The target is a DUF2716 domain-containing protein from Actinomycetes.

Target sequence: METSVTRLSDEPDHRELWNRIHRDFHFRPHTAAFPGIAEPSDSITWRLPDTESGIDRLQALVESGLRTCTPPGEDLYWLDWQHEGFRFDPHRVGGVGQPSWPGGCFPDGDYFLYTSDDLRHGTFGHPWESTLCVYGADLLDRVAQPITEILGTAVRRGGKG

Starting minibinder: NDKEALDIALYFNREQYDLKRKFERSGGDKEVLKEIIKELKELIKALKEYMEEFKYSKSYPNQKIVLKWMKRLLRKVQ

The predicted pose of the binder on its target:
């Protein structure tokens, strides 16, 4: 029985996924690079507040949206820049006898990403800008309005603000 | 200067992130948590002193953000 979460630290797939992020998102891990990626046209970015209000709700919305938008049998990835990464099945994590949902979207000390393998949908947290970018049309359809209720007016749409 | 203020923010962020990972690996061990709380309170005090010194630096916002993450971690551990 395979676990629903796999650590990627030494896997070639981990390096290859980061290479795609650098190549296709033009990832710039610099304290003054705002935005930190070439935000996709189907994206919305919000500023994260100084308060803890709504962080658990935000994480729950992201988890639910990703689970709903990801076909059964397709894995997702959580990435912590220059640290670990995890491959996981969003339909099995948190279930009986399964590990918890890995990582988090809230960038409290590093760049955090949730992503599909092909960068079709996910989230990008920028710790220095204090922002969360959500990308992917189907994901945005499900989470953009409730996220806006938590975080307020977006600061960018499709990388434009 | 602004480079020094940035280097300070980066140092404290590395320290707080290392403590965050130590907390995540602690399994609730009371001795580990006590150590984390002590170290984190010392880091917060030290960073606040630097923030007063560098209040007008272009990198002061970076120091403010790190203080926010440290305070968040302290709330989680306590």
């Amino acid at each position: 029985m395979e676990t629903s979460v796999t650590r990627l630290s030494d896997e070639p797939d981990h390096r290859e996924l980061w290479n795609r992020i650098h190549r296709d998102f033009h990832f710039r891990p610099h304290t003054a690079a705002f935005p930190g990626i070439a935000e996709p046209s189907d994206s919305i970015t919000w500023r994260l507040p100084d308060t803890e209000s709504g962080i658990d709700r935000l994480q729950a919305l992201v988890e639910s949206g990703l689970r709903t938008c990801t076909p059964p049998g397709e894995d997702l990835y959580w990435l912590d820049w220059q640290h670990e990464g995890f491959r996981f099945d969003p339909h099995r994590v948190g279930g009986v006898g399964q590990p918890s949902w890995p990582g988090g979207c809230f960038p409290d000390g590093d760049y955090f990403l949730y992503t599909s393998d092909d960068l079709r949908h996910g989230t990008f947290g920028h710790p220095w800008e204090s922002t969360l970018c959500v990308y992917g049309a189907d994901l945005l359809d499900r989470v953009a309005q409730p996220i806006t209720e938590i975080l307020g007016t977006a600061v960018r749409r499709g990388g434009k603000g | 200067n602004d480079k020094e203020a940035l280097d300070i923010a980066l140092y404290f962020n590395r320290e707080q992130y290392d403590l965050k990972r130590k907390f995540e690996r602690s399994g609730g061990d009371k001795e580990v948590l006590k150590e984390i709380i002590k170290e984190l309170k010392e880091l917060i005090k030290a960073l606040k002193e630097y923030m007063e010194e560098f209040k007008y630096s272009k990198s002061y916002p970076n120091q403010k953000i790190v203080l926010k993450w440290m305070k968040r971690l302290l709330r989680k551990v306590q």

All structures and binding effects here are predictions from modelled interfaces, not measurements.

If we introduce Asn13Leu/Trp69Leu into the binder, should we expect it to improve? Asn13, in helix 1, hydrogen-bonds to the target's Gly109 backbone and touches its Trp128; Trp69, in helix 3, rests on target Phe106 and Asp108. No, expect a large decline. No reliable bound arrangement emerges. Leucine's side chain cannot hydrogen-bond, which may matter at 13, but either edit could be responsible.

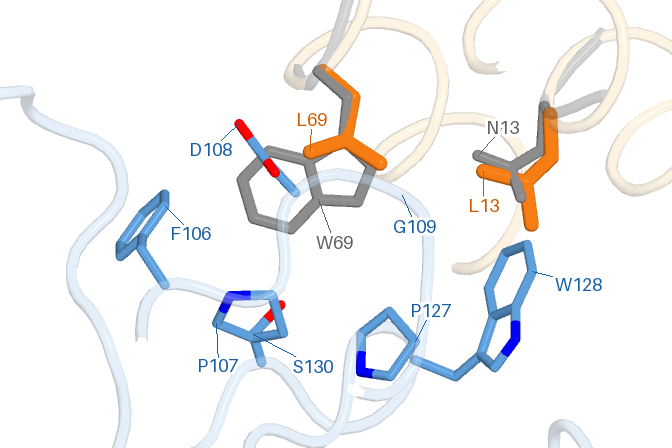
Asn13Leu/Trp69Leu overlaid on the earlier pose near Phe106, Gly109 and Trp128, with old side chains gray, new ones orange and target residues blue. Dashes in these pictures mark polar contacts in a single prediction; the text goes by what most predictions agree on, which may be fewer bonds.

Would Tyr17Asn leave binding unaffected? Tyr17, in helix 1, hydrogen-bonds to target Asp80 and lies against His83, Gly109, Asp110 and Phe112. No, predicted binding drops. Asn17 hydrogen-bonds to Asp110 and the Gly109 backbone, but these bonds apparently cannot replace the broad aromatic ring. The starting design remains the baseline.

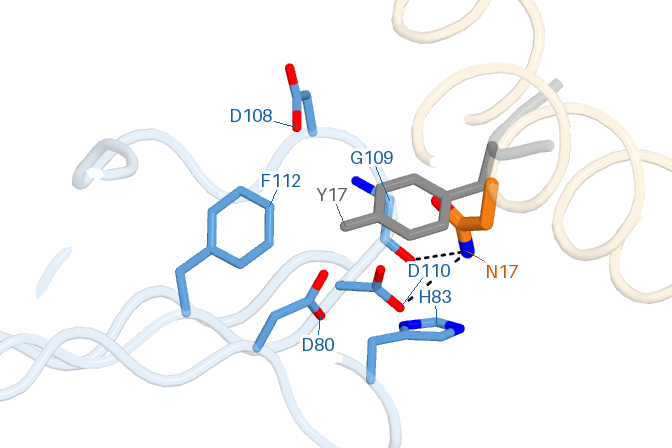
Tyr17Asn beside target Asp80, His83, Gly109 and Asp110.

Is Gln16Ser/Lys68His beneficial, detrimental or neutral? Gln16, in helix 1, hydrogen-bonds to the target's Asp108 backbone, and Lys68, in helix 3, forms a salt bridge with its Asp50. Strongly detrimental, by prediction. Ser16 makes no lasting contact, while His68 trades the salt bridge for a hydrogen bond to Asp50's backbone. Shorter reach and lost charge may both contribute.

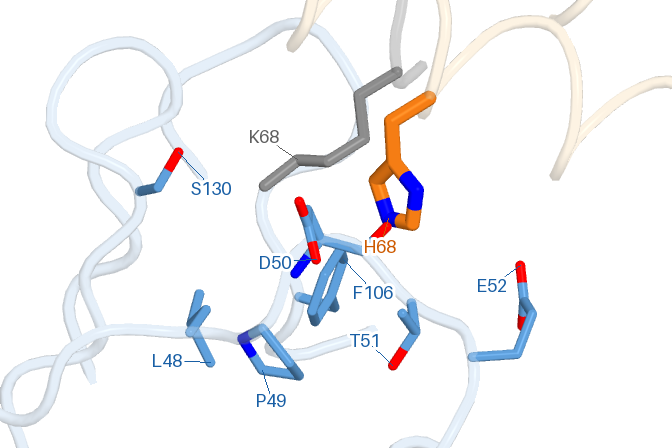
Lys68His near target Asp50 and Glu52.

Should Leu10Pro/Arg72Val improve the binder? Leu10, in helix 1, leans on target Trp128. Arg72, in helix 3, forms salt bridges with target Glu52 and Asp108 and touches Ile55 and Phe106. No, expect a steep decline. Pro10 only grazes Thr31 and Trp128, and Val72 keeps just a touch on Glu52. Proline probably distorts the helix, and valine cannot pair with acids.

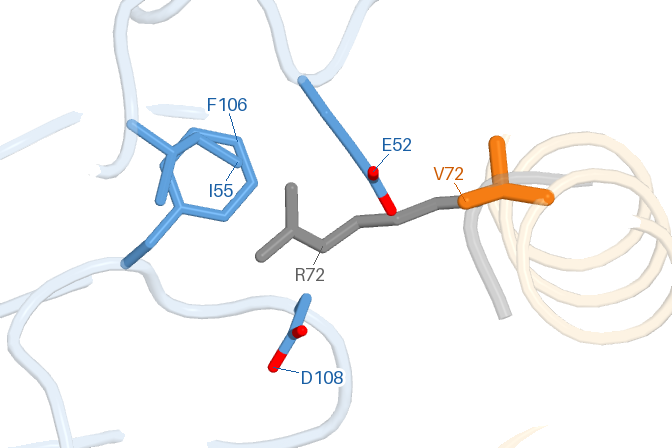
Arg72Val among target Glu52, Ile55, Phe106 and Asp108.

Is it true that Lys68Gln/Lys76Pro would make no difference? Both sit in helix 3, where Lys68 pairs with target Asp50 and Lys76 just brushes Asp108. No, predicted binding falls sharply. The binder finds no convincing placement. Removing positive charge beside an acidic surface could explain this, as could a proline disturbing the helix end.

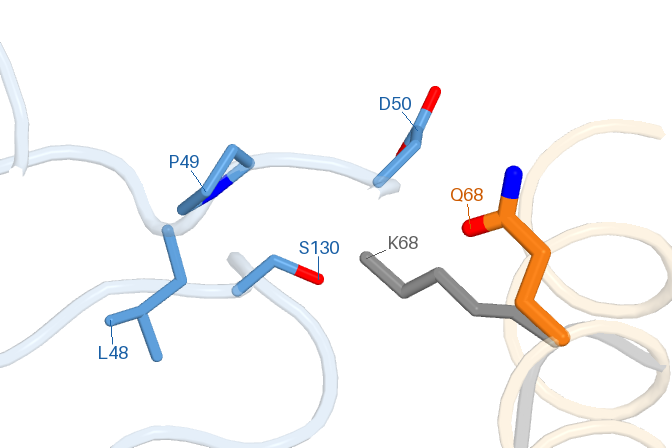
Lys68Gln overlaid on the earlier pose near target Asp50 and Ser130.

How would you classify Lys20Leu? Lys20, in helix 1, lies against target Asp108 and forms a salt bridge with it. The prediction is strongly detrimental. The complex has no dependable modelled arrangement, suggesting that a hydrophobic side chain is a poor partner for this acidic loop.

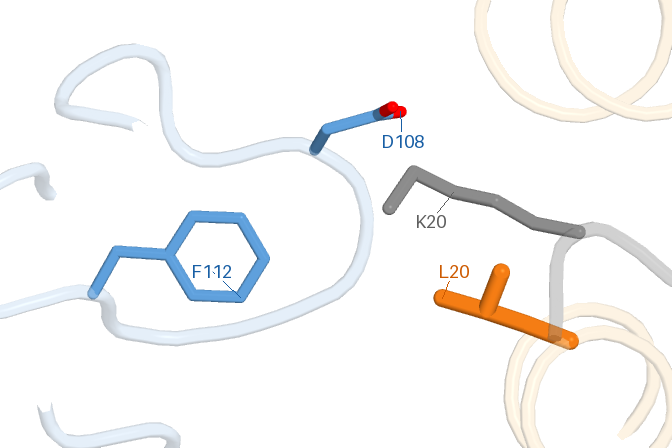
Lys20Leu near target Asp108 and Phe112.

With Leu6Tyr, should we expect a better binder? Leu6, early in helix 1, touches Thr31 in a target loop. No, expect a decline. Tyr6 keeps that contact and adds a hydrogen bond to Thr31, so the contacts do not explain the loss.

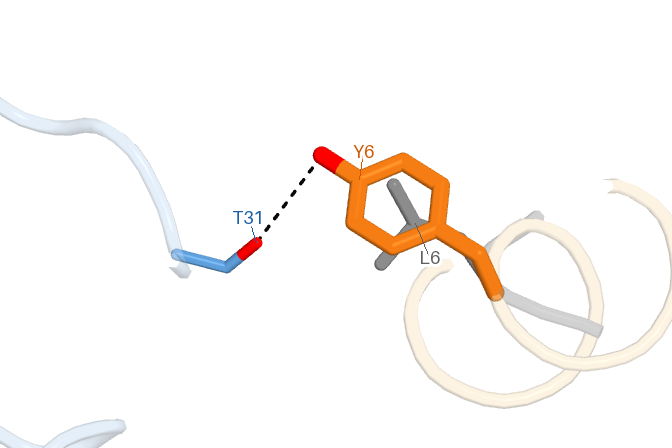
Leu6Tyr beside target Thr31.

Would binding be the same after Arg25Glu/Asn62Lys? Arg25, in helix 1, is marginally in touch with target Glu84, and Asn62, in helix 3, sits against Trp128. No, it is predicted to weaken. Glu25 has no stable partner; Lys62 touches Trp128 and Thr31, while the binder's Leu6 loses Thr31. Crowding there, or negative charge near Glu84, may be the cause.

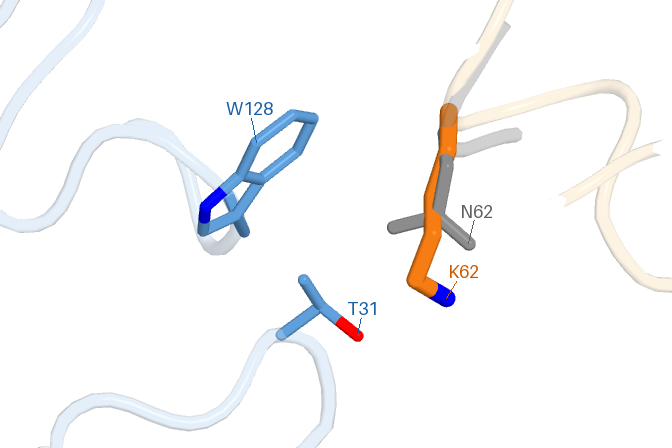
Asn62Lys beside target Thr31 and Trp128.

Does Arg72Glu/Arg75Ala help, harm or do neither? Both helix 3 arginines form salt bridges with target Glu52, and Arg72 also reaches Asp108, Ile55 and Phe106. It is predicted to harm greatly. No trustworthy pose appears, plausibly because the edits remove the salt bridges and put an acid among acids.

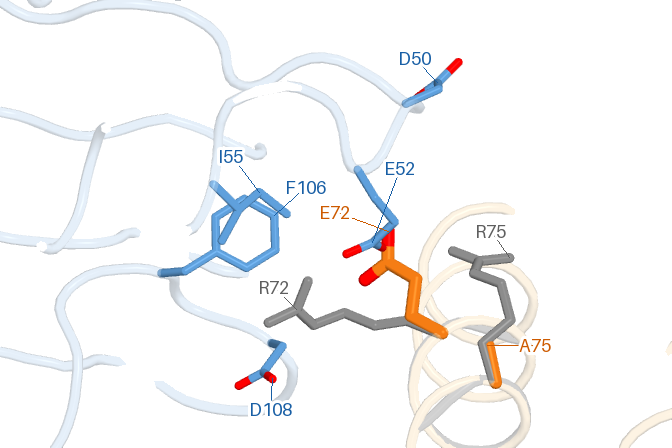
Arg72Glu/Arg75Ala overlaid on the earlier pose near target Glu52, Phe106 and Asp108.

If we introduce Trp69Phe alone, should the binder improve? Trp69 rests on target Phe106 and Asp108. Yes, improvement is expected, and this becomes the baseline. Phe69 touches Asp108, Gly109 and Pro127, and may fit these loops more comfortably. The gain comes even though the binder's Gln16 loses its hydrogen bond, Lys20 its salt bridge and Arg72 its contact with Phe106.

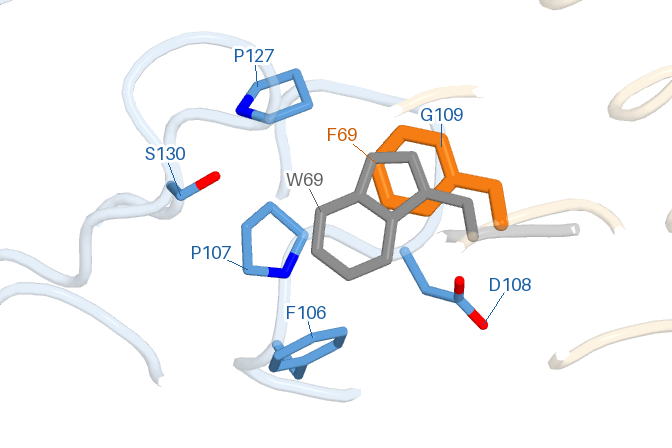
Trp69Phe among target Phe106, Asp108, Gly109 and Pro127.

Would Tyr17Asn/Arg75Lys leave the new baseline's binding unchanged? Tyr17 still spans the patch around target Asp80, His83 and Phe112, and Arg75 pairs with Glu52. No, predicted binding drops steeply. Lys75 preserves the salt bridge, while Asn17 touches His83 and hydrogen-bonds to the Gly109 backbone. The missing ring is the likelier cause, given asparagine's earlier result.

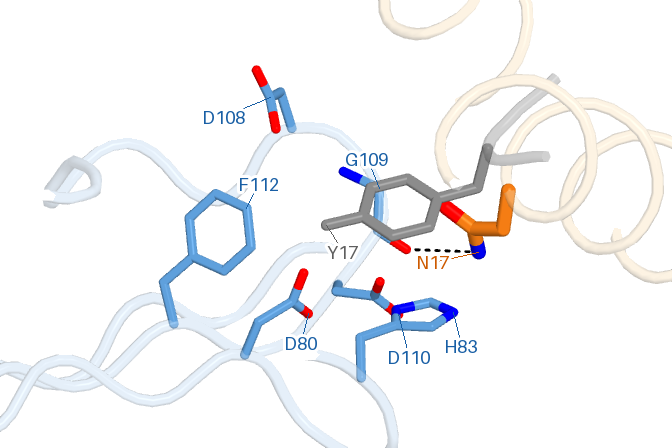
Tyr17Asn near target Asp80, His83 and Gly109.

Which describes Tyr17Asn by itself on this baseline: beneficial, detrimental or neutral? Again it replaces the ring covering target Asp80, His83, Gly109, Asp110 and Phe112. Strongly detrimental, as computed. Asn17 holds only Gly109, and the binder's Leu6 leaves Thr31, though Lys20 regains its salt bridge. This edit can therefore account for the previous step's decline without Arg75Lys.

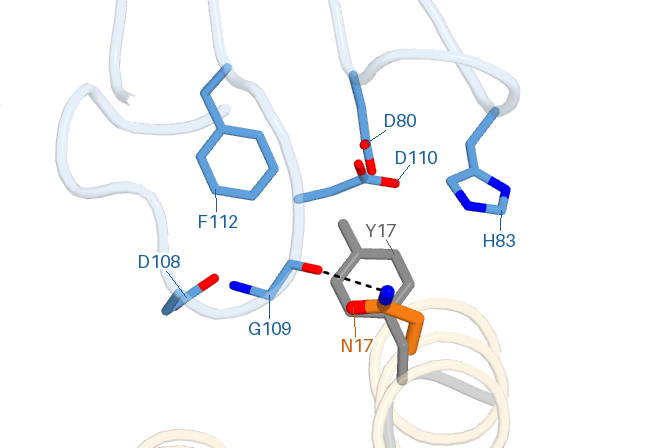
Tyr17Asn near target Gly109, Asp110 and Phe112.

Should we expect a gain from Lys20Arg? In the baseline, Lys20 touches target Asp108 without a salt bridge. No, expect a decline. Arg20 makes that bridge and a hydrogen bond to Asp108's backbone, but the binder's Tyr17 loses Gly109 and Asp110, and its Arg21 loses His83. The bulkier head group may unsettle its neighbours.

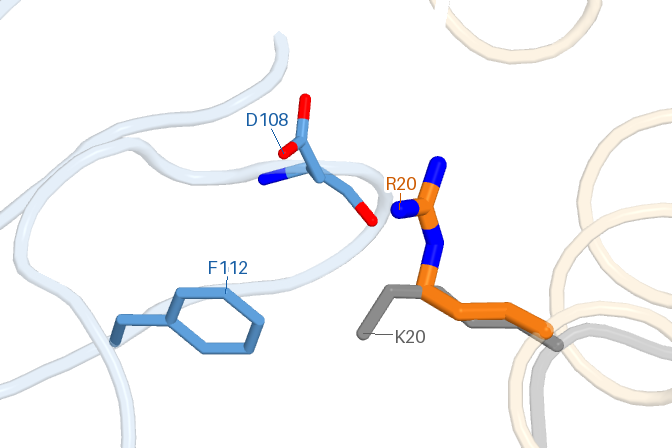
Lys20Arg beside target Asp108 and Phe112.

Is binding indifferent to Leu6Ile/Tyr17Arg? Leu6 touches target Thr31, and Tyr17 covers the patch around Asp80 and His83. No, predicted binding is much weaker. Ile6 loses steady contact. Arg17 forms salt bridges with Asp80 and Asp110 and hydrogen-bonds to His83, while the binder's Arg25 comes close to the target's like-charged Arg7. Charge pairing seemingly cannot offset these changes, though neither edit is isolated.

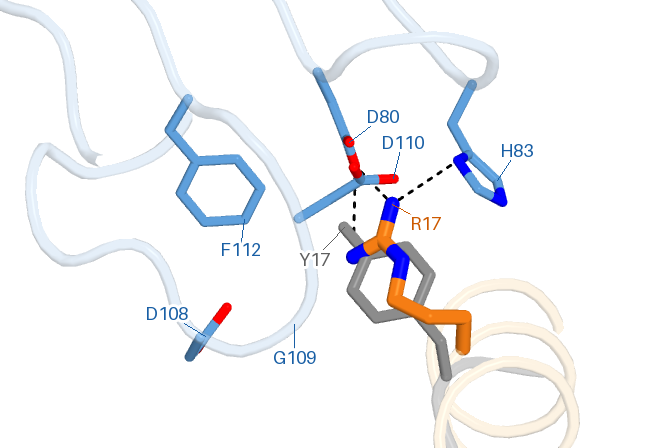
Tyr17Arg among target Asp80, His83 and Asp110.

Would you call Leu6His/Tyr17Lys beneficial, detrimental or neutral? The same helix 1 residues are replaced, Leu6 against target Thr31 and Tyr17 against Asp80, His83 and their neighbours. Strongly detrimental is the prediction. His6 hydrogen-bonds to Thr31, and Lys17 pairs with Asp80 and Asp110 and bonds to the Trp81 backbone, but the binder's Leu10 leaves Trp128. The new polar contacts may be worth less than the packing they replace.

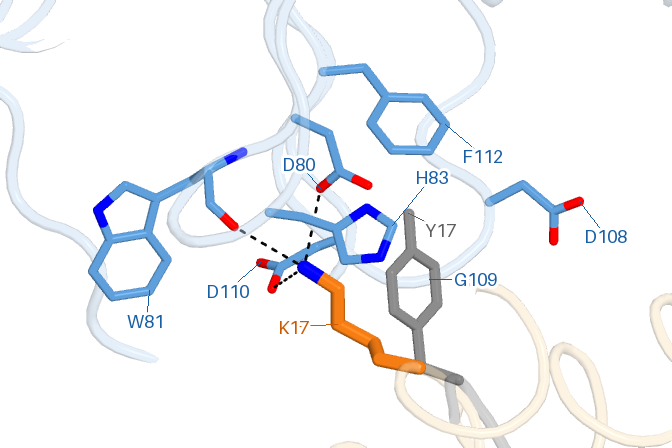
Tyr17Lys among target Asp80, Trp81, His83 and Asp110.

If we make Phe69Leu, should the binder improve? Phe69 lies against target Asp108, Gly109 and Pro127. No, a decline is expected. Leu69 keeps only Asp108. The binder's Lys76 loses a salt bridge to Asp108, and Arg21 leaves His83 while gaining a bridge to Glu84. Leucine's shape may suit these loops less well.

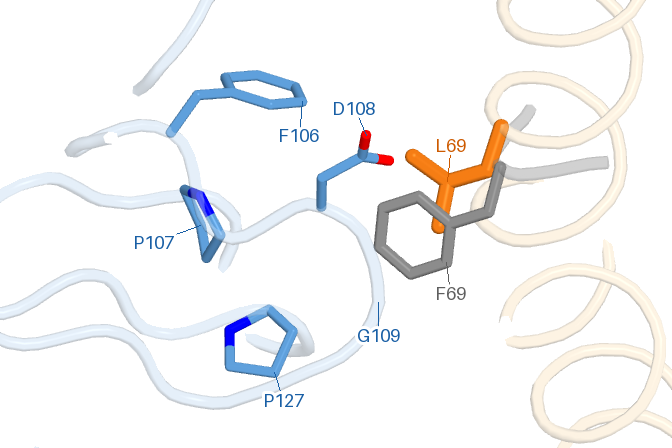
Phe69Leu near target Asp108, Gly109 and Pro127.

Would Ile65Ala leave binding as it is? Ile65, in helix 3, presses against target Trp128. No, predicted binding drops. Ala65 still touches Trp128, but a methyl group probably covers less of the ring. Over in helix 1, Tyr17 also loses its packing against target Asp80 and Phe112.

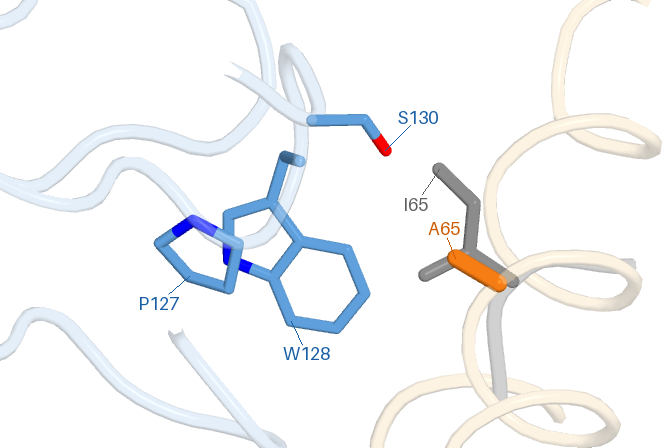
Ile65Ala beside target Pro127, Trp128 and Ser130.

Is Phe69Val/Lys71Gln beneficial, detrimental or neutral? Phe69 touches target Asp108, Gly109 and Pro127, while Lys71, also in helix 3, has no regular partner on the target. Beneficial, by prediction, and both edits join the baseline. Val69 touches Asp108 and Gly109, and Gln71 stays out of contact. Arg72 regains Phe106, although Tyr17 loses Asp80 and Gly109. Compact valine may seat the helix better, but leucine's result shows that smaller is not automatically better, and Gln71 may contribute.

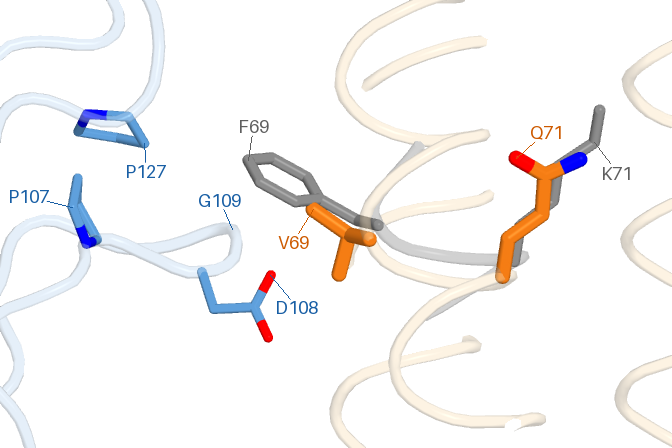
Phe69Val/Lys71Gln with target Asp108, Gly109 and Pro127.

This design is the best overall. It differs from the start by Trp69Val/Lys71Gln and is predicted to bind far better, with a confidently modelled interface.

Final sequence: NDKEALDIALYFNREQYDLKRKFERSGGDKEVLKEIIKELKELIKALKEYMEEFKYSKSYPNQKIVLKVMQRLLRKVQ

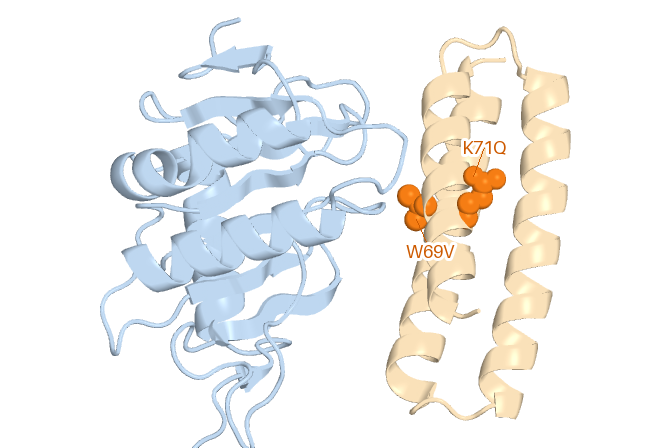
The final complex, with the target pale blue, the binder pale orange and side chains that differ from the start as orange spheres.

The predictions favor a binder that surrounds target Trp128 with Leu10, Asn62, Ile65 and Val66, keeps Leu6 on Thr31, and bonds Asn13 to the Gly109 backbone. Position 17 does best as tyrosine, whose ring still rests on His83 even without the Asp80 hydrogen bond. At 69, against Asp108 and Gly109, phenylalanine is preferred to tryptophan or leucine, and valine does best, tested only alongside Gln71.

They also favor positive side chains facing the target's acids: in the final model, binder Lys20 pairs with Asp110, Arg21 with Glu84, Arg72 and Lys76 with Asp108, and Arg75 with Glu52. Lys68 also seems worth keeping, though it changes only in paired edits.

They argue against removing those charges, placing prolines in the helices, shrinking Ile65 or replacing Tyr17 with asparagine or a basic residue. Extra polar bonds are no guarantee either, since Tyr6 and Arg20 both add them and are still predicted to weaken binding.